The binder covered a largely helical surface of a COX assembly mitochondrial protein from flowering plants (Mesangiospermae), where exposed leucines, valines and alanines lie among arginines and polar side chains. The starting design was a helical minibinder of 90 residues. All structures and binding effects described here were computed, and none was measured.

Target: MQAVGSETIPPECERLHSALRECHRRISPGTGREVSCRHLNRGLAQCLVSVACPGEAELVRSLCASGGTSLKRSQCQQAQLSLSICLSSHQN

Starting binder: DSDESLEKMALIFVAFMEFVVDNPPHGEKSREEYYRYEFSSYDFWEAAEVLQEARENGDEEQVERAAKELRELMRKARRKMREFLEEQSQ

Folding the sequences together gives this model.
Amino acid sequence: MQAVGSETIPPECERLHSALRECHRRISPGTGREVSCRHLNRGLAQCLVSVACPGEAELVRSLCASGGTSLKRSQCQQAQLSLSICLSSHQN
Amino acid sequence: DSDESLEKMALIFVAFMEFVVDNPPHGEKSREEYYRYEFSSYDFWEAAEVLQEARENGDEEQVERAAKELRELMRKARRKMREFLEEQSQ
């Protein structure tokens, strides 16, 4: 499976990408577009991140959903950083 | 950079920004507050659409201008994202 940053949109995410582009074509630029198309943008983001860096994405979801101890917040933040590093490696 | 490669890189970066906003540390900020701190993607979508329209029209000068604007947006957003992640780590 190709990483998102080196080729085309992953096949798993193509429907969401097309739907988002269609949503943007129907709605003029501005706040209305952002609100109206947000669910597609979020869905595409989940798909792209999960395909490119599945372990890191799952770790973020798990650690950032937990209640607010200092340790859990630190773990969530470290997971987000790890995800950023993983995604950056796919952009080259 | 090809125009298609630039659009793909913008999509990945926007995806990362949206993903982080949807998964903030519980109890630190609401998802809405995170989103309002400029992880909005609409400027990127506007720039990408101008670029796509210019390519479809064959307007090479507009393609060059739109690509430059998208690169500028990406550079600024990468800097903001790095700062955002570093602030969360402290």

Each mutant was made from, and compared with, the working design, meaning the best one up to that point.

## Mutant 1: R78Y

Arg78, in the binder's fourth helix, only grazed the target's Gln91. Replacing it with tyrosine was predicted to be damaging, and the edit was dropped. No reliable pose emerged, which so marginal a contact does not explain.

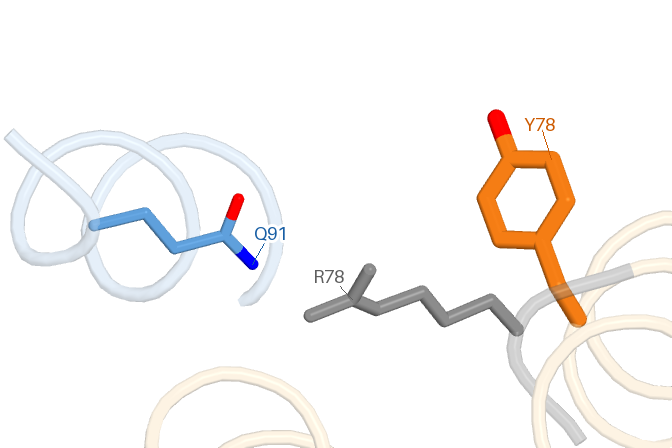
R78Y near target Gln91, with the old side chain gray, the new one orange and target residues blue. These views use one predicted model apiece and draw its polar contacts as dashes; the description keeps to bonds found in a majority of the models.

## Mutant 2: A15I

Ala15, in the binder's first helix, sat against the target's Ala45 and Leu48. With isoleucine, predicted affinity fell, so alanine stayed. The complex could not be modelled confidently; a branched side chain probably needs more room than this close approach allows.

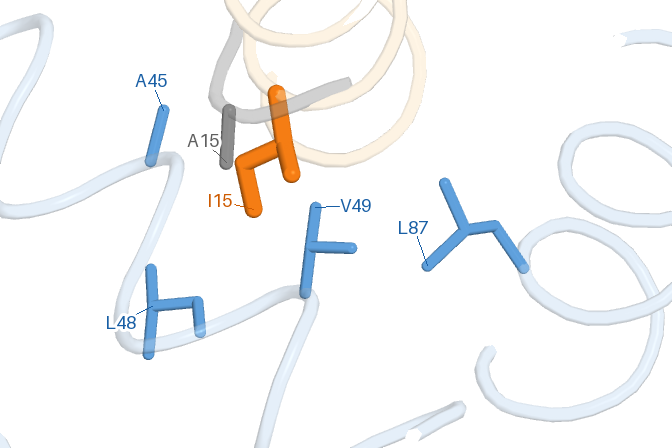
A15I with target Ala45, Leu48, Val49 and Leu87.

## Mutant 3: V20I + E49F

In the binder, Val20 of the first helix touched target Gln80, and Glu49 of the third formed a salt bridge with target Arg33. Predicted affinity rose, and this became the working design. Ile20 kept its contact, while Phe49 lay across the target's His17, Leu20, Arg21 and His24. Binder Glu46 took over the bridge to Arg33, and Glu56 paired with target Arg21. Covering that patch with a ring plausibly helped, though neither edit was tested alone.

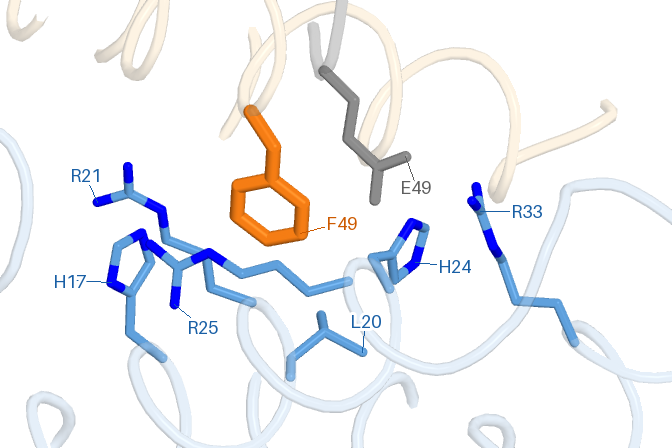
E49F with target His17, Leu20, Arg21, His24 and Arg33.

## Mutant 4: F16H

The binder's Phe16 rested on target Leu83, Ser84 and Leu87. Histidine was predicted to be tolerated but offered no gain and was not kept. It lost Leu83, retained Leu87 and hydrogen-bonded to Ser84, perhaps trading some nonpolar packing for a polar contact of similar value.

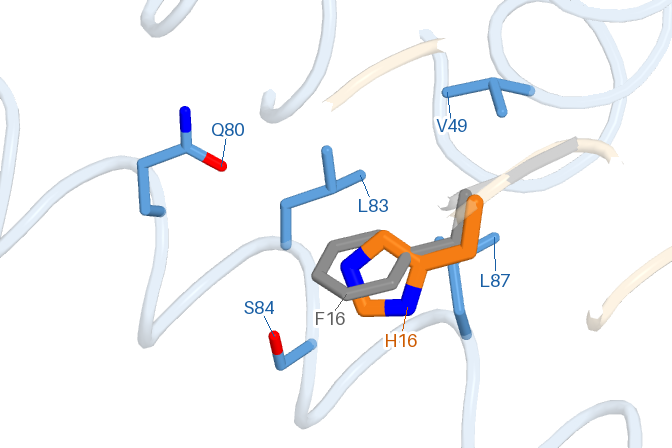
F16H with target Leu83, Ser84 and Leu87.

## Mutant 5: K8T + P25E

Binder Lys8 touched target Thr8, and Pro25, in the loop after the first helix, touched target Cys76. Predicted affinity was lower, and both edits were discarded. The new threonine barely reached the target, while Glu25 hydrogen-bonded to the backbone of target Ser66 and Gly67. The binder shifted, and its Phe16, Phe19 and Asp22 lost packing, which may have outweighed the new bonds.

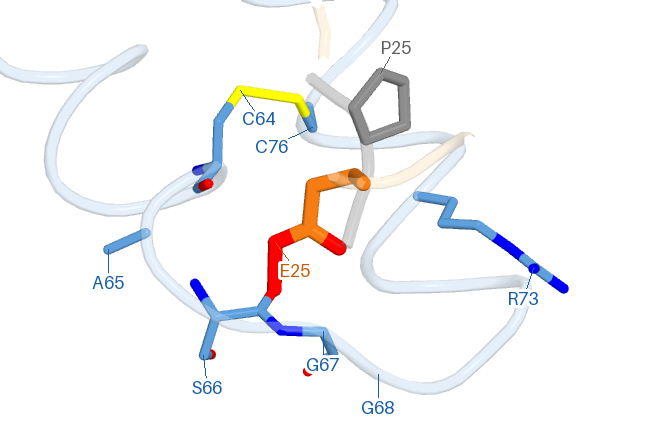
P25E with target Cys64, Ser66, Gly67 and Cys76.

## Mutant 6: F16L + F49Y + E53N

Binder Phe16 covered target Leu83, Ser84 and Leu87; Phe49 covered the patch around target Leu20; and Glu53 brushed target Arg21. The combination was predicted to be damaging and was set aside. Leu16 kept the same partners. Tyr49 hydrogen-bonded to target His24 but left His17 and Leu20, and Asn53 made no lasting contact. Binder Gln52 and Glu56 also lost Arg21, suggesting that the third helix was less well seated.

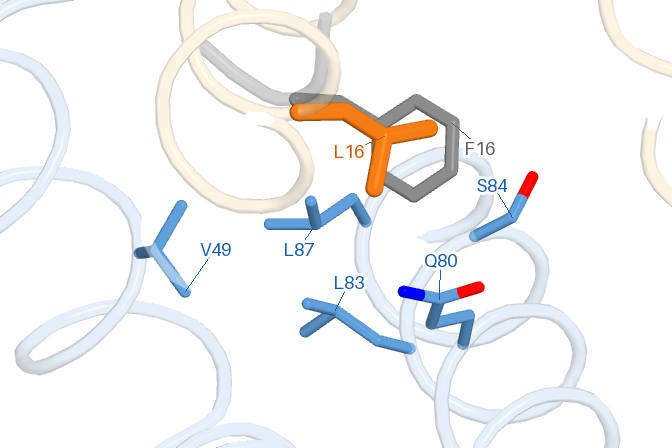
F16L with target Leu83, Ser84 and Leu87.

## Mutant 7: D22P + E46D + E53Q

The binder's Asp22 and Glu46 formed salt bridges with target Arg42 and Arg33, respectively, and Glu53 lay at the edge of target Arg21. Predicted affinity was about unchanged, so the working design stood. Asp46 kept its bridge and hydrogen-bonded to target His24, while Gln53 bonded to Arg21. These gains may have offset Pro22's loss of contact and a shift that lifted binder Ala15 off its partners.

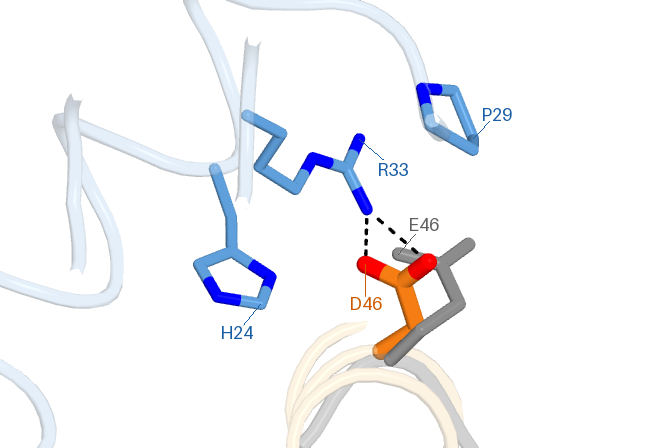
E46D with target His24, Pro29 and Arg33.

## Mutant 8: F19I + H26E + F49Y

Binder Phe19 nestled among target Gln46, Val49, Ala57, Val60, Arg61 and Leu83. The binder's loop residue His26 bonded to the backbone of target Cys64, Lys72 and Arg73, and Phe49 covered the Leu20 patch. Predicted affinity fell sharply, and the mutant was rejected. It had no trustworthy pose. Isoleucine may have underfilled the site of Phe19, but the three effects could not be separated.

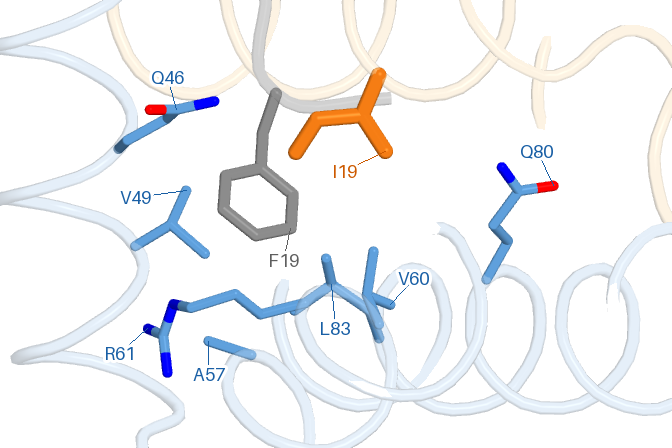
F19I with target Val49, Ala57, Val60, Arg61 and Leu83.

## Mutant 9: F49K

This edit put lysine in place of the binder's ring on target His17, Leu20, Arg21 and His24. It was predicted to be damaging, and Phe49 remained. The pose became uncertain, possibly because lysine gave up flat packing and brought positive charge close to target Arg21 and Arg33.

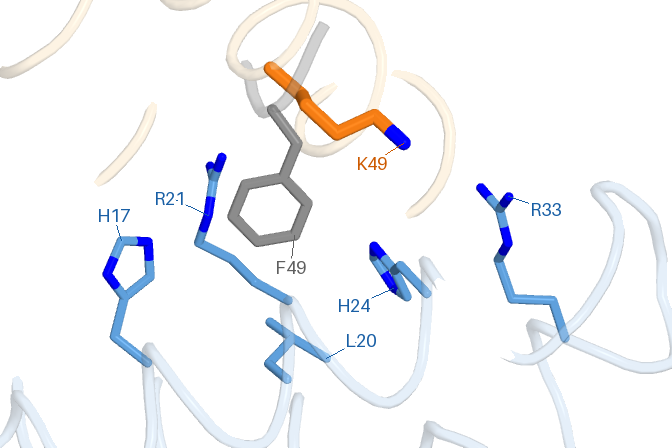
F49K with target His17, Leu20, Arg21, His24 and Arg33.

## Mutant 10: E18Q

Glu18, in the binder's first helix, lay against target Asn41 and Ala45. With glutamine, predicted affinity was higher, and the edit was carried forward. Gln18 kept both contacts, hydrogen-bonded to Asn41 and reached target Arg42; elsewhere, binder Tyr34 bonded to target Gln80. A neutral amide may be easier to bury here than a carboxylate.

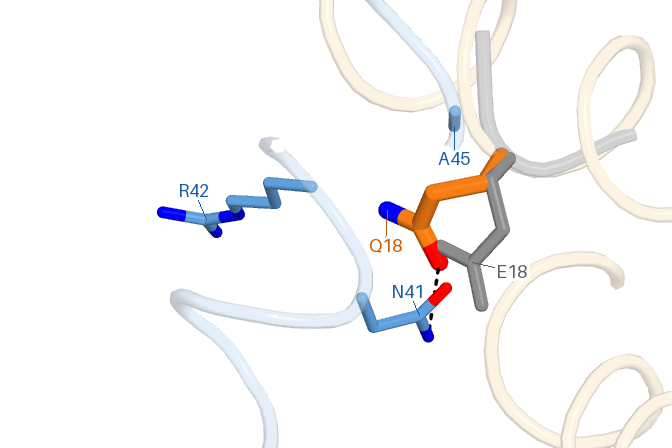
E18Q with target Asn41, Arg42 and Ala45.

## Mutant 11: I12Y + S41I

Binder Ile12 touched target Leu87, while Ser41, in the third helix, hardly reached target Asn41. The pair was predicted to be advantageous and joined the working design. Tyr12 spanned the target's Leu48, Leu87 and Gln91, whereas Ile41 had no persistent partner. Binder Glu38 gained a bridge to target Arg38, though Gln18 lost its hydrogen bond. Broader packing by tyrosine was a likely contributor, but was not isolated.

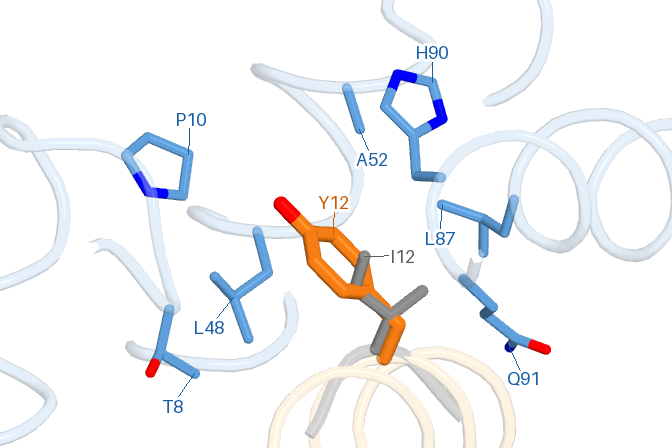
I12Y with target Leu48, Ala52, Leu87 and Gln91.

## Mutant 12: E38A + Q52G

Binder Glu38, in the second helix, paired with target Arg38, and Gln52 bonded to target His17 and touched Arg21. Removing both side chains was predicted to be tolerated, without a gain, and was not adopted. Their contacts largely vanished, but binder Glu53 formed a bridge to Arg21 that may have compensated.

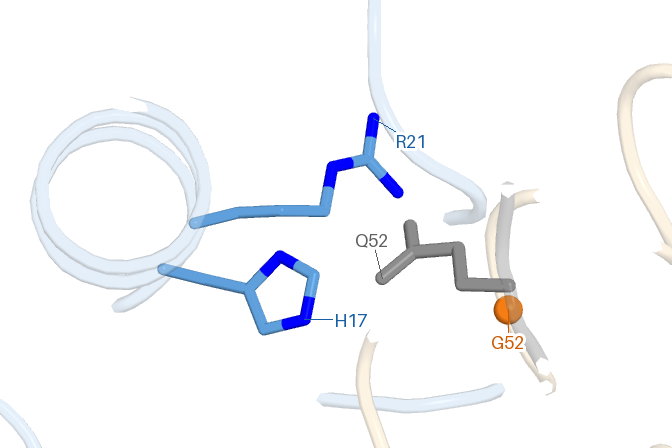
Q52G with target His17 and Arg21.

## Mutant 13: Q18Y + Y42R

Binder Gln18 lay on target Asn41, Arg42 and Ala45, and Tyr42 on target Glu34. Predicted affinity fell, and neither edit was retained. Tyr18 left Ala45, reaching target Arg38 and Glu34, while the binder's new arginine still touched Glu34. Binder Asp22 and Trp45 lost packing on target Arg42 and Leu44, respectively. Either the bulkier ring or added positive charge near target Arg33 could have been responsible.

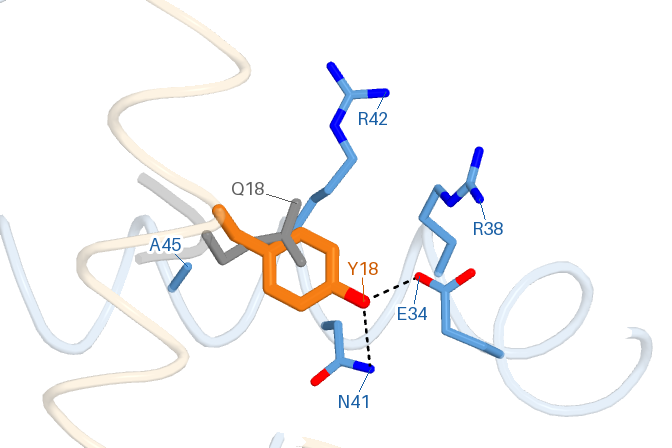
Q18Y with target Glu34, Arg38, Asn41, Arg42 and Ala45.

## Mutant 14: M9H + Y34Q

The binder's Met9 touched target Gln91, and its Tyr34 hydrogen-bonded to target Gln80. Predicted affinity held roughly steady, and the working design was unchanged. His9 bonded to the backbone of Gln91, while Gln34 lost touch with the target, so gains and losses may have cancelled.

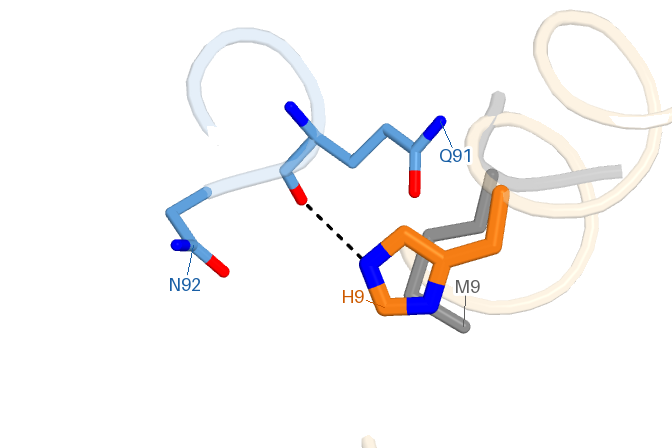
M9H with target Gln91 and Asn92.

## Mutant 15: P24L + Y42D + E53S

The binder's loop residue Pro24 skimmed target Cys64, Cys76 and Gln80; Tyr42 rested on target Glu34; and Glu53 grazed target Arg21. Predicted affinity rose, and all three edits were kept. Leu24 made little contact, but Ser53 hydrogen-bonded to Arg21, and both Asp42 and the binder's neighbouring Asp43 formed bridges to target Arg33. This acidic cluster plausibly helped, although the credit belongs to the combination.

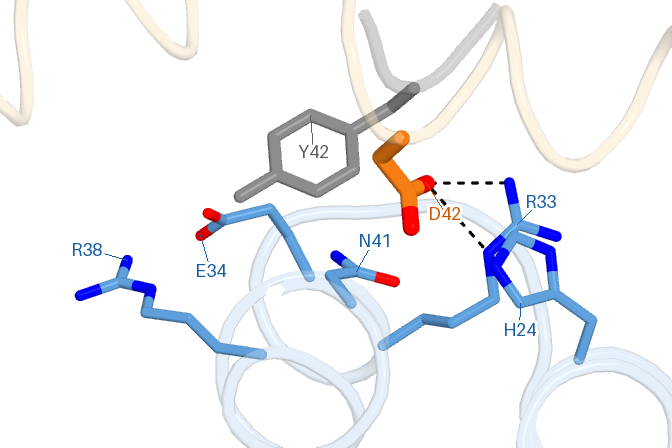
Y42D with target His24, Arg33, Glu34 and Arg38.

## Mutant 16: R36H

Arg36, in the binder's second helix, paired with target Glu34 while lying close to the like charges of target Arg38 and Arg42. Histidine was predicted to be damaging, so arginine stayed. His36 made no stable contact, suggesting that the bridge was worth more than the repulsion cost.

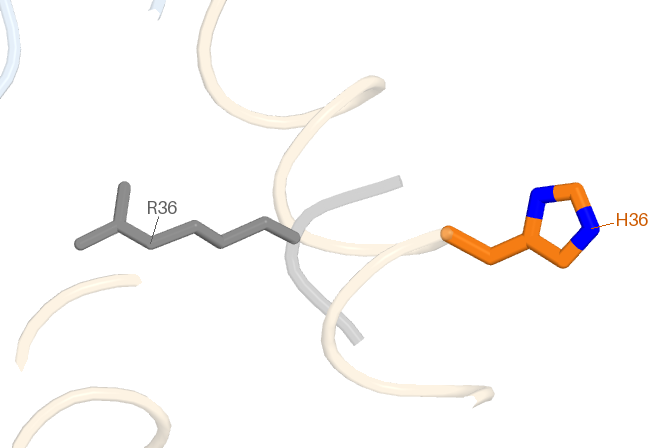
R36H, with the old binder laid onto the new pose and no target residue near enough to draw.

## Mutant 17: F16L + R55L + S89G

Binder Phe16 sat on target Leu83, Ser84 and Leu87, while Arg55 and Ser89 only skirted target Thr8 and Gln77, respectively. Predicted affinity was lower, and the mutant was discarded. Leu16 again kept the same partners, Gly89 still skirted Gln77, and Leu55 made no contact. Binder Glu4 lost its bond to target Thr8, but these small changes do not clearly explain the outcome.

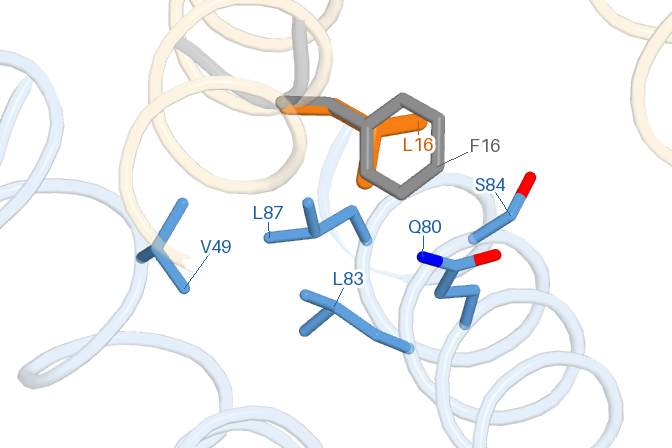
F16L with target Val49, Leu83, Ser84 and Leu87.

## Mutant 18: D42R

Binder Asp42 bridged to target Arg33 and touched Glu34. Reversing its charge was predicted to be severely damaging, and aspartate was retained. The arginine paired with Glu34, but the bridges to Arg33 from binder positions 42 and 43 both disappeared. Together with mutants 13 and 15, this suggested that complementing Arg33 mattered more than complementing Glu34.

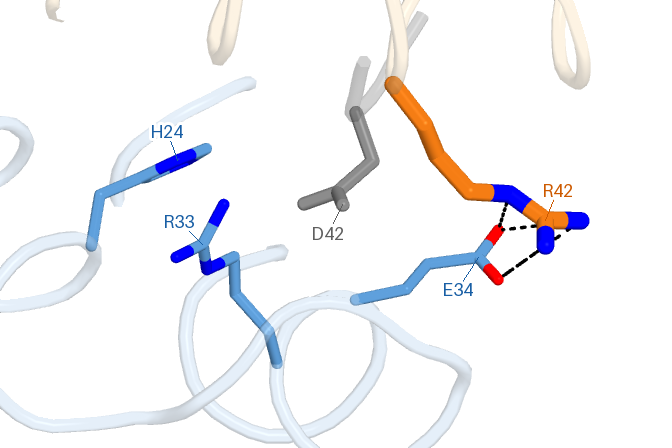
D42R with target His24, Arg33 and Glu34.

## The resulting design

Mutant 15 was the best overall, carrying I12Y + E18Q + V20I + P24L + S41I + Y42D + E49F + E53S. Its interface was modelled with confidence, and its predicted affinity was much higher than at the start.

Final binder: DSDESLEKMALYFVAFMQFIVDNLPHGEKSREEYYRYEFSIDDFWEAAFVLQSARENGDEEQVERAAKELRELMRKARRKMREFLEEQSQ

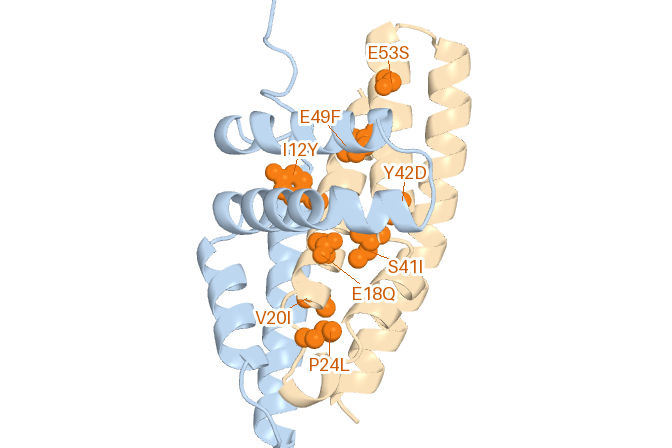
The final complex, with the target pale blue, the binder pale orange and side chains that differ from the start as orange spheres.

## What the predictions favor

Along the binder's first helix, the predictions favor aromatic side chains around a small one: Tyr12 on target Leu48 and Leu87, Phe16 on Leu83 and Leu87, Phe19 among Val49, Ala57 and Val60, and compact Ala15 between them. Histidine can serve at binder position 16, and glutamine is preferred to glutamate at 18.

On the third helix, they favor Trp45 and Phe49 over target Leu20, acids at 42, 43 and 46 around target Arg33, and polar or acidic partners, such as Ser53 and Glu56, for target Arg21. The second helix benefits from Arg36 reaching target Glu34.

The clearest things to avoid are isoleucine at binder position 15, positive charge at 42 or 49, histidine at 36 and tyrosine at 78. Leu16, Tyr18, Ile19 and Tyr49 appeared only in combinations with lower predicted affinity, so the evidence against each is weaker.